The target is a cyclase from Actinomycetes. The site is a largely hydrophobic surface built from a helix, strand residues and neighboring loops, with a few charged side chains alongside. The starting design is a 66-residue helical minibinder.

Target sequence: MPSFTVTTAVAAPVARAFALSLSVDAHAASLAHSGERAVAGVTTGQLAEGESVTWRARHFGVWFTMTSRITEHQPPHRFVDEQVAGPFQRWRHEHRFEMVPEGTLMVDHVDFAAPLGLLGRAVEALVLTRYMERLITRRSAWLAQALSEEAA

Starting binder: MSLYDATLYVIFLLMSAYRTGRMSADDYRDAAQQLADILENPDLSDDEKRDAAQALAAEIRRRFGQ

A model of the two together, with the target as the first chain:
Amino acid sequence: MPSFTVTTAVAAPVARAFALSLSVDAHAASLAHSGERAVAGVTTGQLAEGESVTWRARHFGVWFTMTSRITEHQPPHRFVDEQVAGPFQRWRHEHRFEMVPEGTLMVDHVDFAAPLGLLGRAVEALVLTRYMERLITRRSAWLAQALSEEAA
Amino acid sequence: MSLYDATLYVIFLLMSAYRTGRMSADDYRDAAQQLADILENPDLSDDEKRDAAQALAAEIRRRFGQ
């Protein structure tokens, strides 16, 4: 079962990191390179528990839509979004926000699967997993930078 | 396009075609196995693997569409 964890230090309080991570606008900006935009559901502002957003994005010239829903919500320390429709067989993204002396440690744990598990060899699964990990790392770095700019 | 990029291109084409109903489960499995065979072929250089993956992607687009 493919999974990965990305850990990012942020110089901001947990409540601010939590709130920005639920912002539809911030998510789109953090992944703007793929043309990511919200096209249905909550298309601006913050997602609340049980709310959904449908994303349209392009990867390697291929357009996708993916609908995600907030399925668990424990402010300001944790939320989970899950795919309810989209290219994956399964996608579950747990966001955790831990207080540390320098601000917040953001911990992103993703469990996912391609349809039919990319039958064949493990190499395809590893390549896709590395790509998805890099996307989440890029998102987290964008959030960290955006949060630190308010301290300036 | 790198071998890494060509590999992901095939993967995303397969996922898109399957999830939108344009590709059957059997066709998806067959194409995923063809990609695996390309990537694991010890007789191919990385450039040859990349070119083969790009050819596979072109065939998927032609047969199944975006």
């Amino acid at each position: 079962m493919p999974s990965f964890t990305v850990t990012t230090a942020v110089a901001a309080p947990v409540a601010r990191a939590f709130a920005l991570s639920l912002s539809v606008d911030a998510h789109a900006a953090s992944l703007a390179h793929s043309g990511e935009r919200a096209v249905a559901g909550v298309t601006t502002g913050q997602l609340a528990e049980g709310e959904s957003v449908t994303w349209r994005a392009r990867h390697f010239g291929v357009w996708f839509t993916m609908t995600s829903r907030i399925t668990e919500h424990q402010p300001p320390h944790r939320f989970v979004d899950e795919q309810v429709a989209g290219p994956f067989q399964r996608w579950r993204h747990e966001h955790r926000f831990e207080m540390v002396p320098e601000g917040t440690l953001m911990v992103d744990h993703v469990d996912f699967a391609a349809p039919l598990g990319l039958l064949g060899r493990a190499v395809e699964a590893l390549v896709l997993t590395r790509y998805m990990e890099r996307l989440i790392t890029r998102r987290s770095a964008w959030l960290a930078q955006a949060l630190s700019e308010e301290a300036a | 396009m790198s071998l890494y990029d060509a590999t992901l291109y095939v993967i995303f084409l397969l996922m898109s075609a399957y999830r939108t109903g344009r590709m059957s489960a059997d066709d998806y499995r067959d194409a995923a196995q063809q990609l695996a065979d390309i990537l694991e072929n010890p007789d191919l250089s990385d450039d040859e693997k990349r070119d083969a993956a790009q050819a596979l992607a072109a065939e998927i687009r032609r047969r199944f569409g975006q």

All structures and outcomes here are computed, and no experiment backs them up.

At the start, binder helix 1 runs from target Val127 and Arg134, past Phe60 and Phe64, to Pro87 and Pro115. Helix 2 faces target Leu116, Arg121 and Glu124. Each trial is compared with the parent sequence, meaning the best design so far.

## Trial 1

The binder with p.Arg29Leu/p.Ala32Phe/p.Glu40Asp is predicted to underperform the parent sequence and is dropped. On helix 2, Leu29 trades target Leu119 for Leu118, and Phe32 reaches Leu118 and Glu124. However, the shorter Asp40 loses target Arg121, and binder Leu13 and Gln66 lose contacts with the target strand. The added hydrophobic bulk apparently does not make up for those losses.

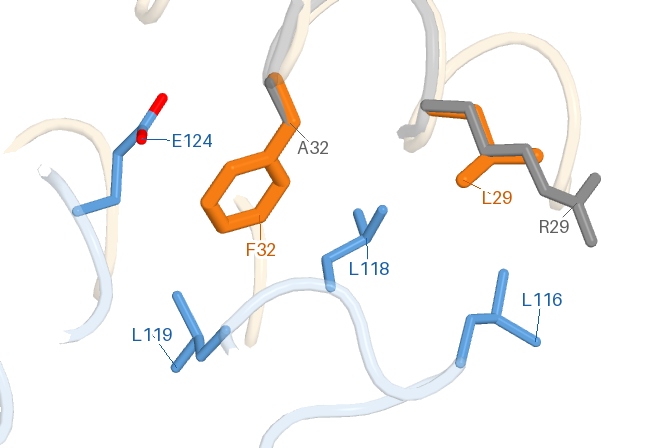
Binder p.Arg29Leu/p.Ala32Phe near target Leu116, Leu118, Leu119 and Glu124, with old side chains gray, new ones orange and target residues blue. Only one of the repeated predictions is pictured each time, with dashes for its possible hydrogen bonds; the text goes by what most predictions agree on, which may be fewer bonds.

## Trial 2

If p.Met15Lys/p.Tyr28Asp is introduced, binding is expected to weaken sharply, and no reliable bound arrangement emerges. In the parent sequence, which is kept, Met15 sits against target Pro87, Phe88 and Pro115, while Tyr28 covers Pro115 and Leu116 and hydrogen-bonds to the Pro115 backbone. Putting charges against these nonpolar loops is probably costly, because they must shed water without finding a partner.

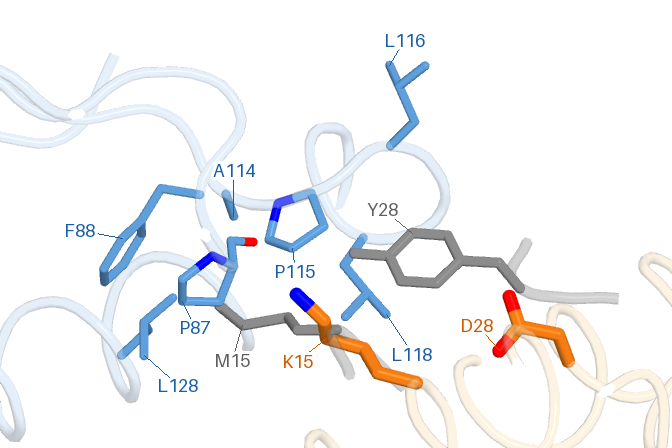
Binder p.Met15Lys/p.Tyr28Asp beside target Pro87, Phe88, Pro115 and Leu116.

## Trial 3

With p.Ala25Ile/p.Tyr28Arg/p.Ala36Gln applied, predicted binding is reduced, so the parent sequence stays. Gln36 gains a hydrogen bond to target Arg121, and Ile25 finds no lasting partner. Arg28 bonds to the target Leu116 backbone but gives up the tyrosine's contacts with Pro115 and Leu116. New hydrogen bonds seem a poor exchange for that aromatic cover.

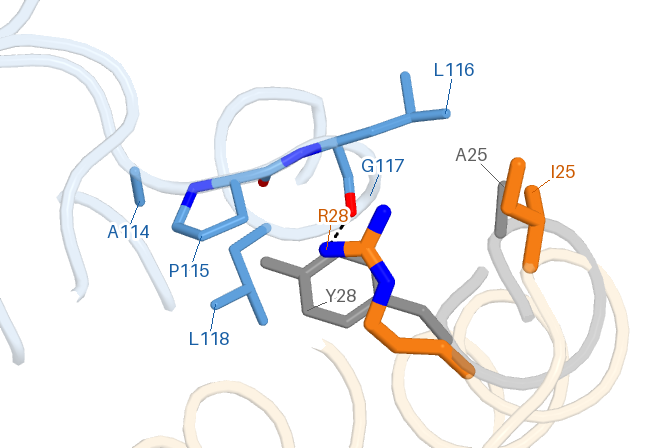
Binder p.Ala25Ile/p.Tyr28Arg along the target loop from Ala114 to Leu118.

## Trial 4

The computed effect of p.Tyr4Glu/p.Ser16Asp/p.Arg19Asp on binding is strongly favorable, and this becomes the parent sequence. Early in helix 1, Tyr4 touches target Val127 and hydrogen-bonds to Arg134, whereas Glu4 forms a salt bridge with that arginine. Asp16 adds target Val62 to the existing Phe64 contact. Asp19 keeps target Pro87 but loses Pro115 and the hydrogen bond to the Gly86 backbone. The charge pair is the most obvious explanation, although the three substitutions are not separated.

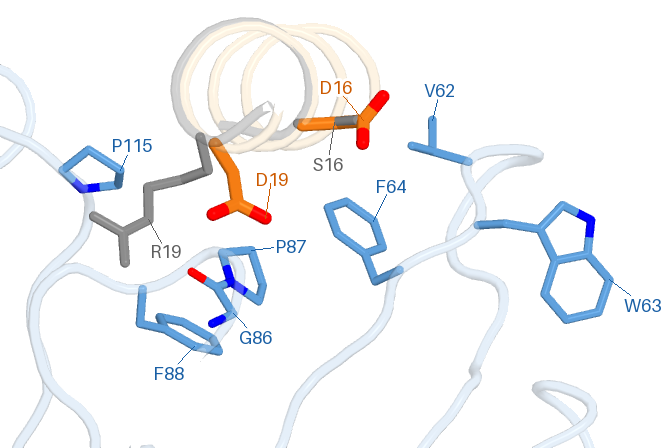
Binder p.Ser16Asp/p.Arg19Asp near target Val62, Phe64, Gly86 and Pro87.

## Trial 5

Following p.Ile11Gln/p.Tyr28Phe/p.Leu35Glu, the binder is predicted to bind far less tightly, with no dependable placement, and the set is discarded. Ile11 normally rests against target Glu124 and Leu128, and Leu35 against Glu124. Gln11 makes that surface polar, Glu35 risks repulsion from Glu124, and Phe28 lacks the hydroxyl for bonding to the target Pro115 backbone. Any of these could be responsible.

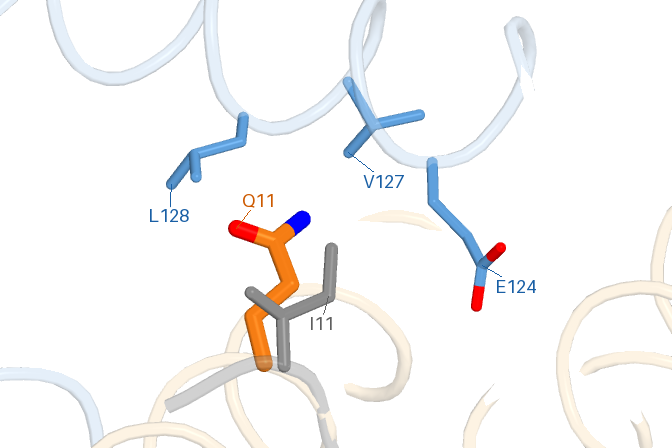
Binder p.Ile11Gln, superimposed on the earlier design's pose, near target Glu124, Val127 and Leu128.

## Trial 6

The binder with p.Glu4Gln/p.Asp5Leu/p.Leu13Phe falls far below the parent sequence in predicted binding and is not kept. Gln4 has nearly the shape of glutamate but no charge, and the salt bridge to target Arg134 disappears. Leu5 still meets target Phe60, while Phe13 only grazes Val62. This fits an important role for the acid at position 4, though the other substitutions may contribute.

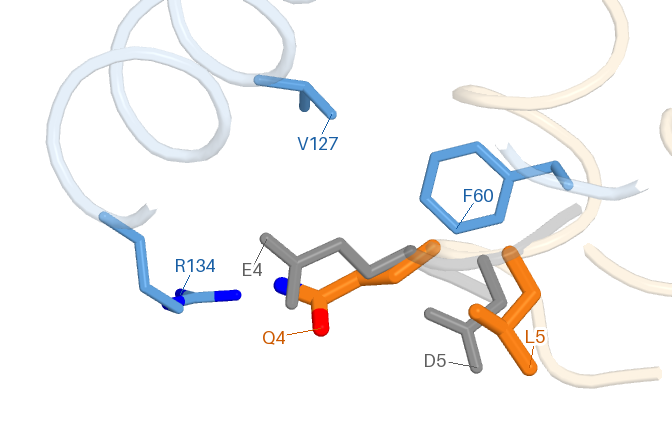
Binder p.Glu4Gln/p.Asp5Leu with target Phe60, Val127 and Arg134.

## Trial 7

If p.Asp5Leu/p.Phe12Thr is introduced, modelled binding weakens greatly, so the parent sequence stands. Phe12, in the middle of helix 1, spans target His59, Phe60, Val62, Phe64, Leu128 and Tyr131. Thr12 retains only Val62 and Phe64, binder Leu8 and Tyr9 also lose contacts, and Leu5 hardly reaches target Phe60. Threonine is probably too short for this aromatic pocket, but Leu5 is shared with the previous trial and may hurt too.

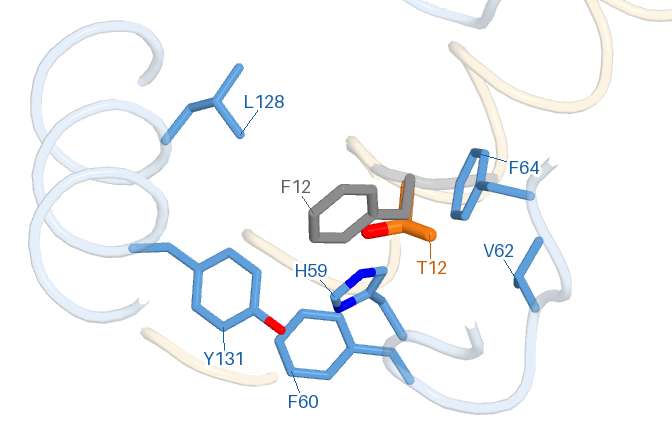
Binder p.Phe12Thr among target His59, Phe60, Val62, Phe64, Leu128 and Tyr131.

## Trial 8

With p.Tyr18Leu/p.Ala31Tyr/p.Leu39Asn applied, predicted binding is enhanced, and all three substitutions are carried forward. Leu18 keeps the tyrosine's contacts with target Pro115 and Leu116, and position 31 stays off the interface. Asn39 preserves the leucine's contact with target Val123 while its amide adds a hydrogen bond to Glu124. Binder Ile11 and Tyr28 also pick up target Leu118, and Glu4 reaches Val127. Both the new bond and the closer fit may help.

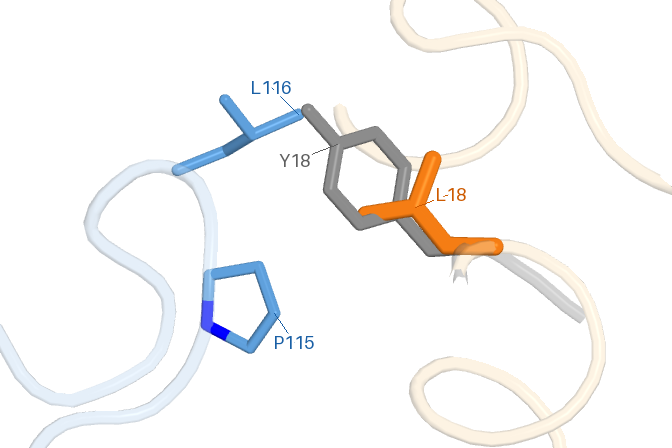
Binder p.Tyr18Leu against target Pro115 and Leu116.

## Trial 9

The predicted effect of p.Phe12Met/p.Gln54Met on binding is about neutral, and the parent sequence is retained. Met12 keeps target His59, Phe60, Phe64 and Tyr131, exchanging Leu128 for Val62. Position 54, on helix 3, has no persistent target contact either way. A long, flexible, sulfur-containing side chain seems able to stand in for the ring among these aromatics.

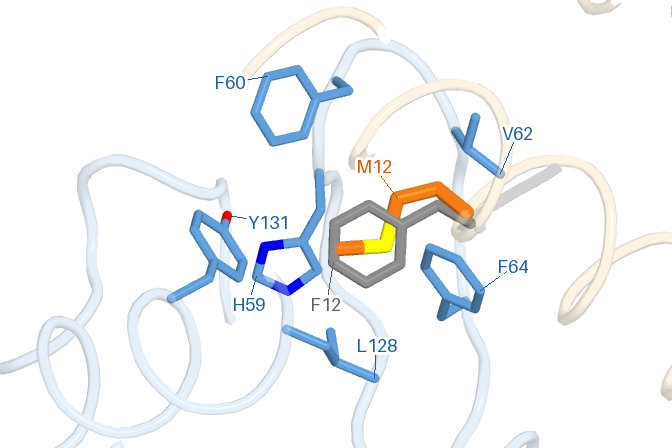
Binder p.Phe12Met with target His59, Phe60, Val62, Phe64, Leu128 and Tyr131.

## Trial 10

Following p.Tyr28Val/p.Leu35Lys/p.Gln66His, the binder is expected to bind much less tightly, and the set is dropped. Val28 still touches target Leu116 and Leu118 but loses Pro115, including the backbone hydrogen bond. Lys35 only brushes target Glu124, with no salt bridge despite the opposite charges. At the C-terminus, His66 gives up the glutamine's hold on target Val62 and Trp63. The damage may well be spread over all three sites.

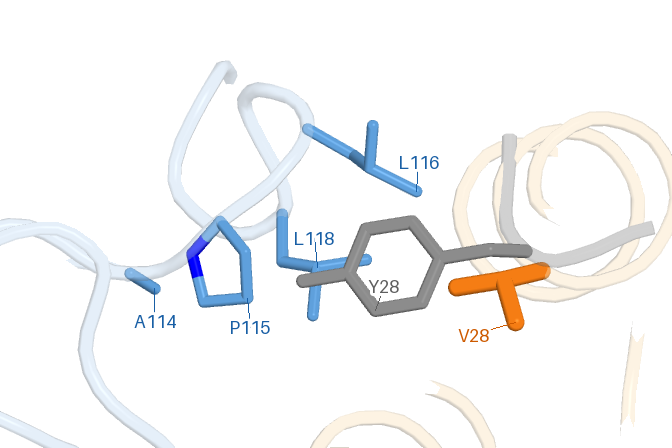
Binder p.Tyr28Val beside target Ala114, Pro115, Leu116 and Leu118.

## Trial 11

The binder with p.Glu4Leu/p.Ala36Leu is predicted to underperform the parent sequence by a wide margin and is set aside. Leu4 cannot pair with target Arg134 and makes only glancing contact with Val127. Leu36 meets target Arg121 as alanine does, while nearby binder Asn39 loses its hydrogen bond to Glu124. As in trial 6, a large drop accompanies loss of the salt bridge, again in combination with another change.

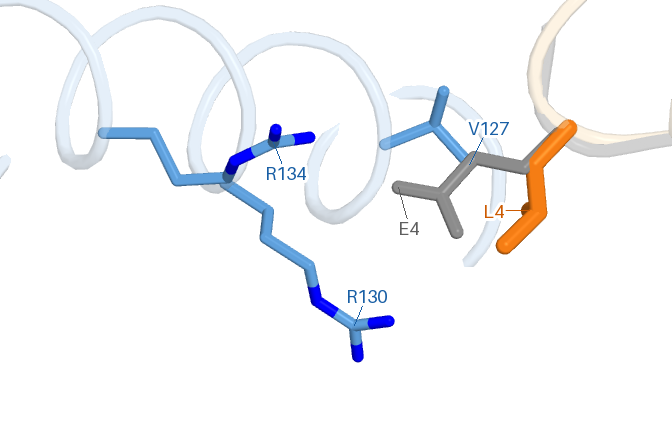
Binder p.Glu4Leu near target Val127, Arg130 and Arg134.

## Trial 12

If p.Leu8His/p.Ala32Trp/p.Ala36Pro is introduced, predicted binding weakens drastically and the binder has no trustworthy position, so nothing is carried forward. Leu8 normally nestles among target Phe60, Val127, Leu128 and Tyr131, an unwelcoming place for polar histidine. Trp32 adds a large ring where alanine skims target Leu118, and Pro36 may distort helix 2 opposite target Arg121. These possible causes cannot be told apart.

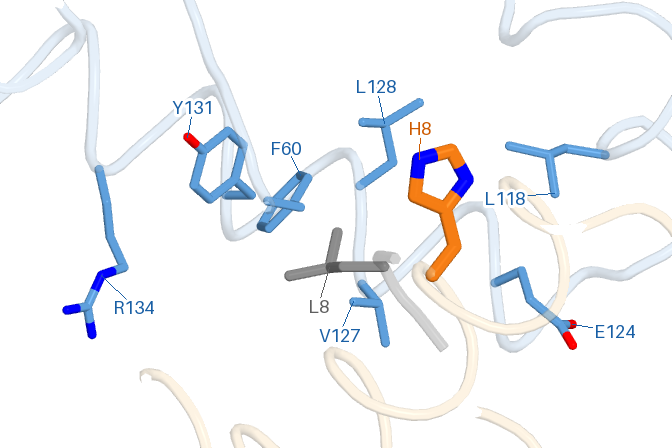
Binder p.Leu8His among target Phe60, Val127, Leu128 and Tyr131.

## Trial 13

With p.Tyr28Trp/p.Ala36Asp applied, binding is presumably reduced, going by the model, and the parent sequence stays. Trp28 keeps target Leu116 and Leu118 but loses both the contact and the hydrogen bond with Pro115, so a bigger ring does not reproduce the tyrosine's fit. Asp36 touches target Arg121 and makes a backbone hydrogen bond with Glu124, but its carboxylate lies near that glutamate and is likely repelled.

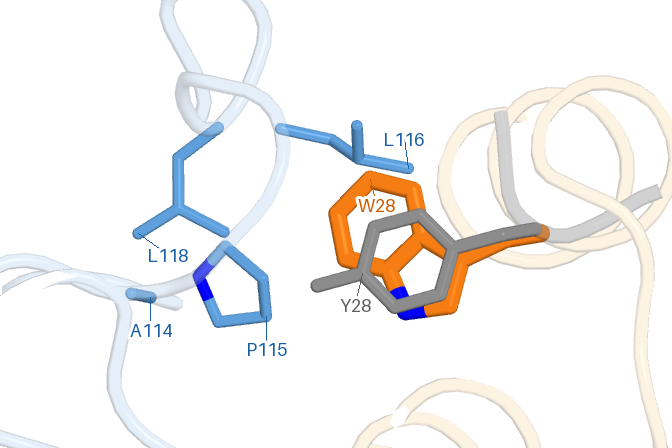
Binder p.Tyr28Trp beside target Ala114, Pro115, Leu116 and Leu118.

## Trial 14

The computed effect of p.Leu8Phe/p.Ile11Ser/p.Phe12Leu on binding is severely detrimental, leaving no credible complex, and the set is discarded. Ser11 removes most of the side chain that meets target Leu118, Glu124 and Leu128. Positions 8 and 12 swap shapes where both contact target Phe60, Leu128 and Tyr131. They remain hydrophobic, so either shape matters here or losing Ile11 is enough.

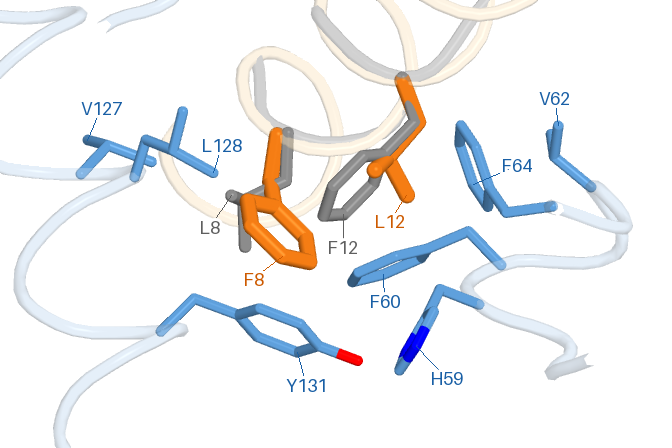
Binder p.Leu8Phe/p.Phe12Leu, superimposed on the earlier design's pose, near target Phe60, Phe64, Leu128 and Tyr131.

## Trial 15

Following p.Phe12Met/p.Glu40Lys, the binder is predicted to bind more tightly and becomes the parent sequence. Met12 again holds target His59, Phe60, Phe64 and Tyr131 while releasing Leu128. Since Met12 is roughly neutral alongside Met54 in trial 9, the charge reversal at position 40 is the likelier source of the gain. Neither Glu40 nor Lys40 touches the target consistently here, so the contacts do not explain it.

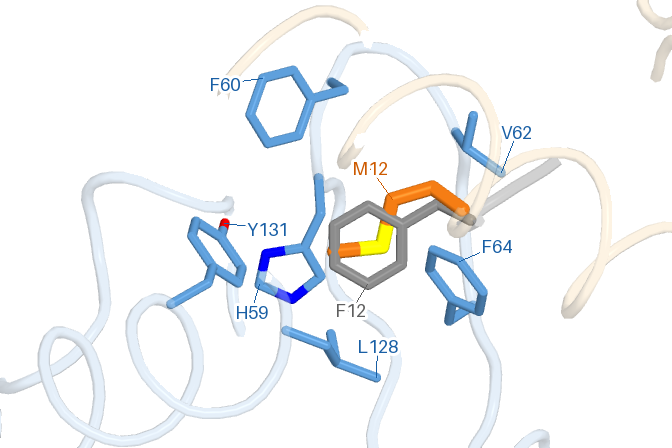
Binder p.Phe12Met surrounded by target His59, Phe60, Val62, Phe64, Leu128 and Tyr131.

## Trial 16

The binder with p.Tyr9Arg/p.Gln33Asn roughly matches the parent sequence in predicted binding and does not replace it. Arg9 lies against target Phe60 as the tyrosine does, and the shorter amide of Asn33 still hydrogen-bonds to target Arg121. Both interactions survive, which probably explains the tolerance.

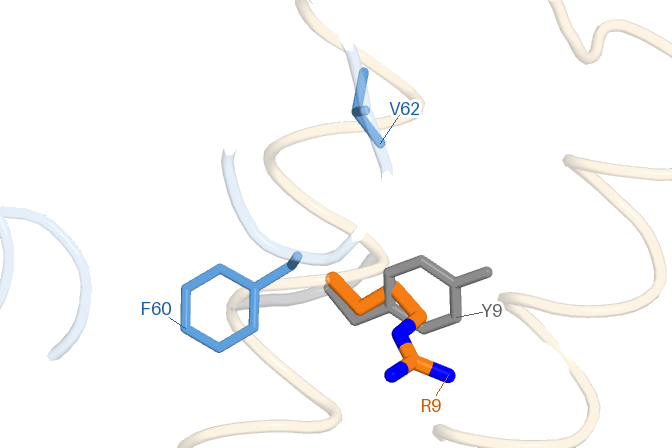
Binder p.Tyr9Arg near target Phe60 and Val62.

## Trial 17

If p.Asp5Asn/p.Arg29Ala/p.Ala32Tyr is introduced, binding is expected to weaken greatly, so the parent sequence is kept. Asn5 stays on target Phe60, and Ala29 loses the arginine's light contacts. Tyr32 reaches target Gly117, Leu118, Arg121 and Glu124 and bonds to the Leu118 backbone. Meanwhile, binder Met15, Leu18 and Asp19 lose target Ala114, Leu116 and Gly86, respectively. The ring may wedge helix 1 away from the loops, and losing the charge at position 5 may also matter.

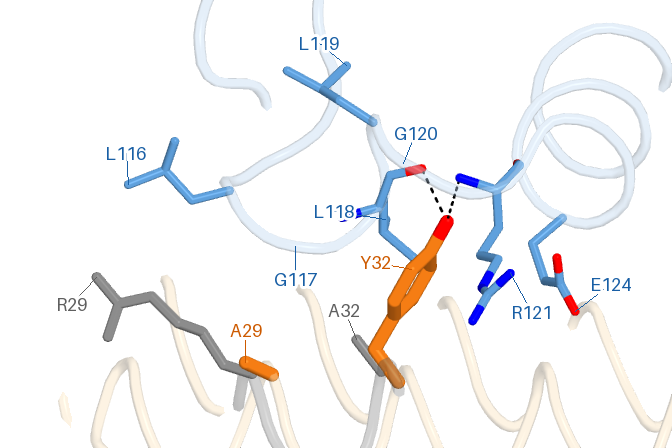
Binder p.Arg29Ala/p.Ala32Tyr near target Leu116, Gly117, Leu118, Arg121 and Glu124.

## Trial 18

With p.Asp16Ser/p.Asp19Ser/p.Ala36Tyr applied, modelled binding is reduced, and the set is dropped. Ser16 gains a hydrogen bond to the target Trp63 backbone but loses Val62, and Ser19 loses Gly86. Tyr36 adds contact with target Glu124, while binder Thr7, Met12 and Met15 lose target Val127, Phe60 and Ala114, respectively. Either the aspartates contribute or the change at position 36 unsettles the fit.

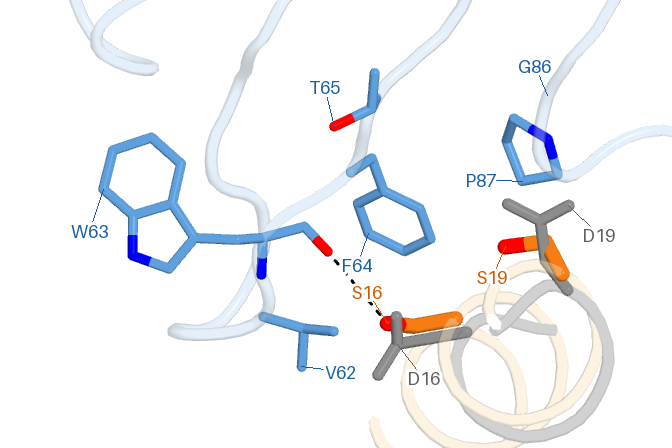
Binder p.Asp16Ser/p.Asp19Ser near target Val62, Trp63, Phe64, Gly86 and Pro87.

## Trial 19

The predicted effect of p.Thr7Trp/p.Ala36His/p.Asn39Tyr on binding is strongly detrimental, and the parent sequence stays. Despite its size, Trp7 only skims target Glu124 and Val127, whereas threonine sits firmly on Val127. His36 gains a hydrogen bond to target Glu124, but Tyr39 loses the one asparagine makes. Three larger side chains probably fit poorly against the target helix.

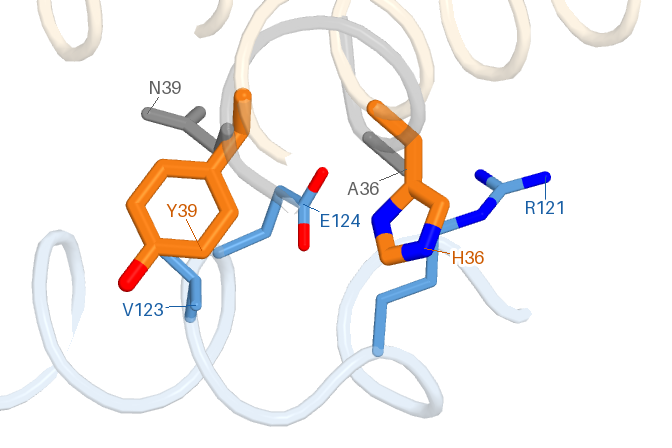
Binder p.Ala36His/p.Asn39Tyr with target Arg121, Val123 and Glu124.

## What the target wants

The best design comes from trial 15 and combines p.Tyr4Glu/p.Phe12Met/p.Ser16Asp/p.Tyr18Leu/p.Arg19Asp/p.Ala31Tyr/p.Leu39Asn/p.Glu40Lys. Its predicted binding is far better than that of the starting design, and its interface is confidently modelled.

Final binder: MSLEDATLYVIMLLMDALDTGRMSADDYRDYAQQLADINKNPDLSDDEKRDAAQALAAEIRRRFGQ

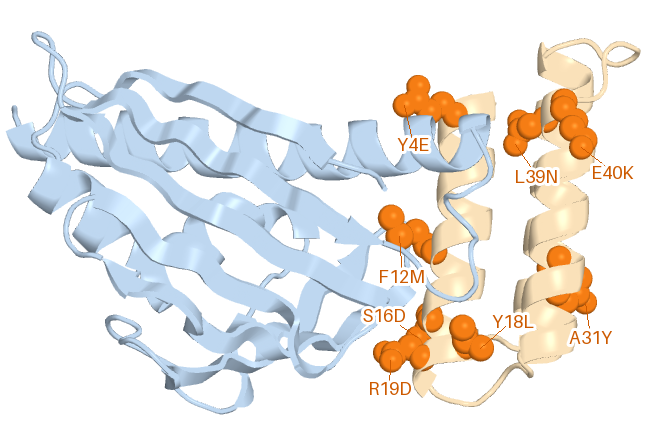
The final complex, with the target pale blue, the binder pale orange and side chains that differ from the start as orange spheres.

Every trial combines substitutions, so preferences at single positions are inferences. The predictions favor a hydrophobic stripe on binder helix 1: Leu8 and Ile11 against the target helix around Leu128, methionine or phenylalanine at 12 among the target aromatics, and Met15 against Pro87, Phe88 and Pro115. They also favor binder Glu4 paired with target Arg134, and keeping Asp5, Asp16 and Asp19, although the contacts do not show why those three should be acidic.

On helix 2, the predictions favor Tyr28, which both covers the target loop and hydrogen-bonds to the Pro115 backbone. They also favor Leu35 and Asn39 at target Glu124, with alanines at 32 and 36. Binder positions 9 and 33 appear more forgiving.

The changes to avoid, on these predictions, are polar or short side chains in the hydrophobic stripe, removal of the acid at position 4, any of the tested replacements for Tyr28, and negative charge near target Glu124. Extra bulk at binder positions 32 and 36 is also disfavored, even when it adds local contacts.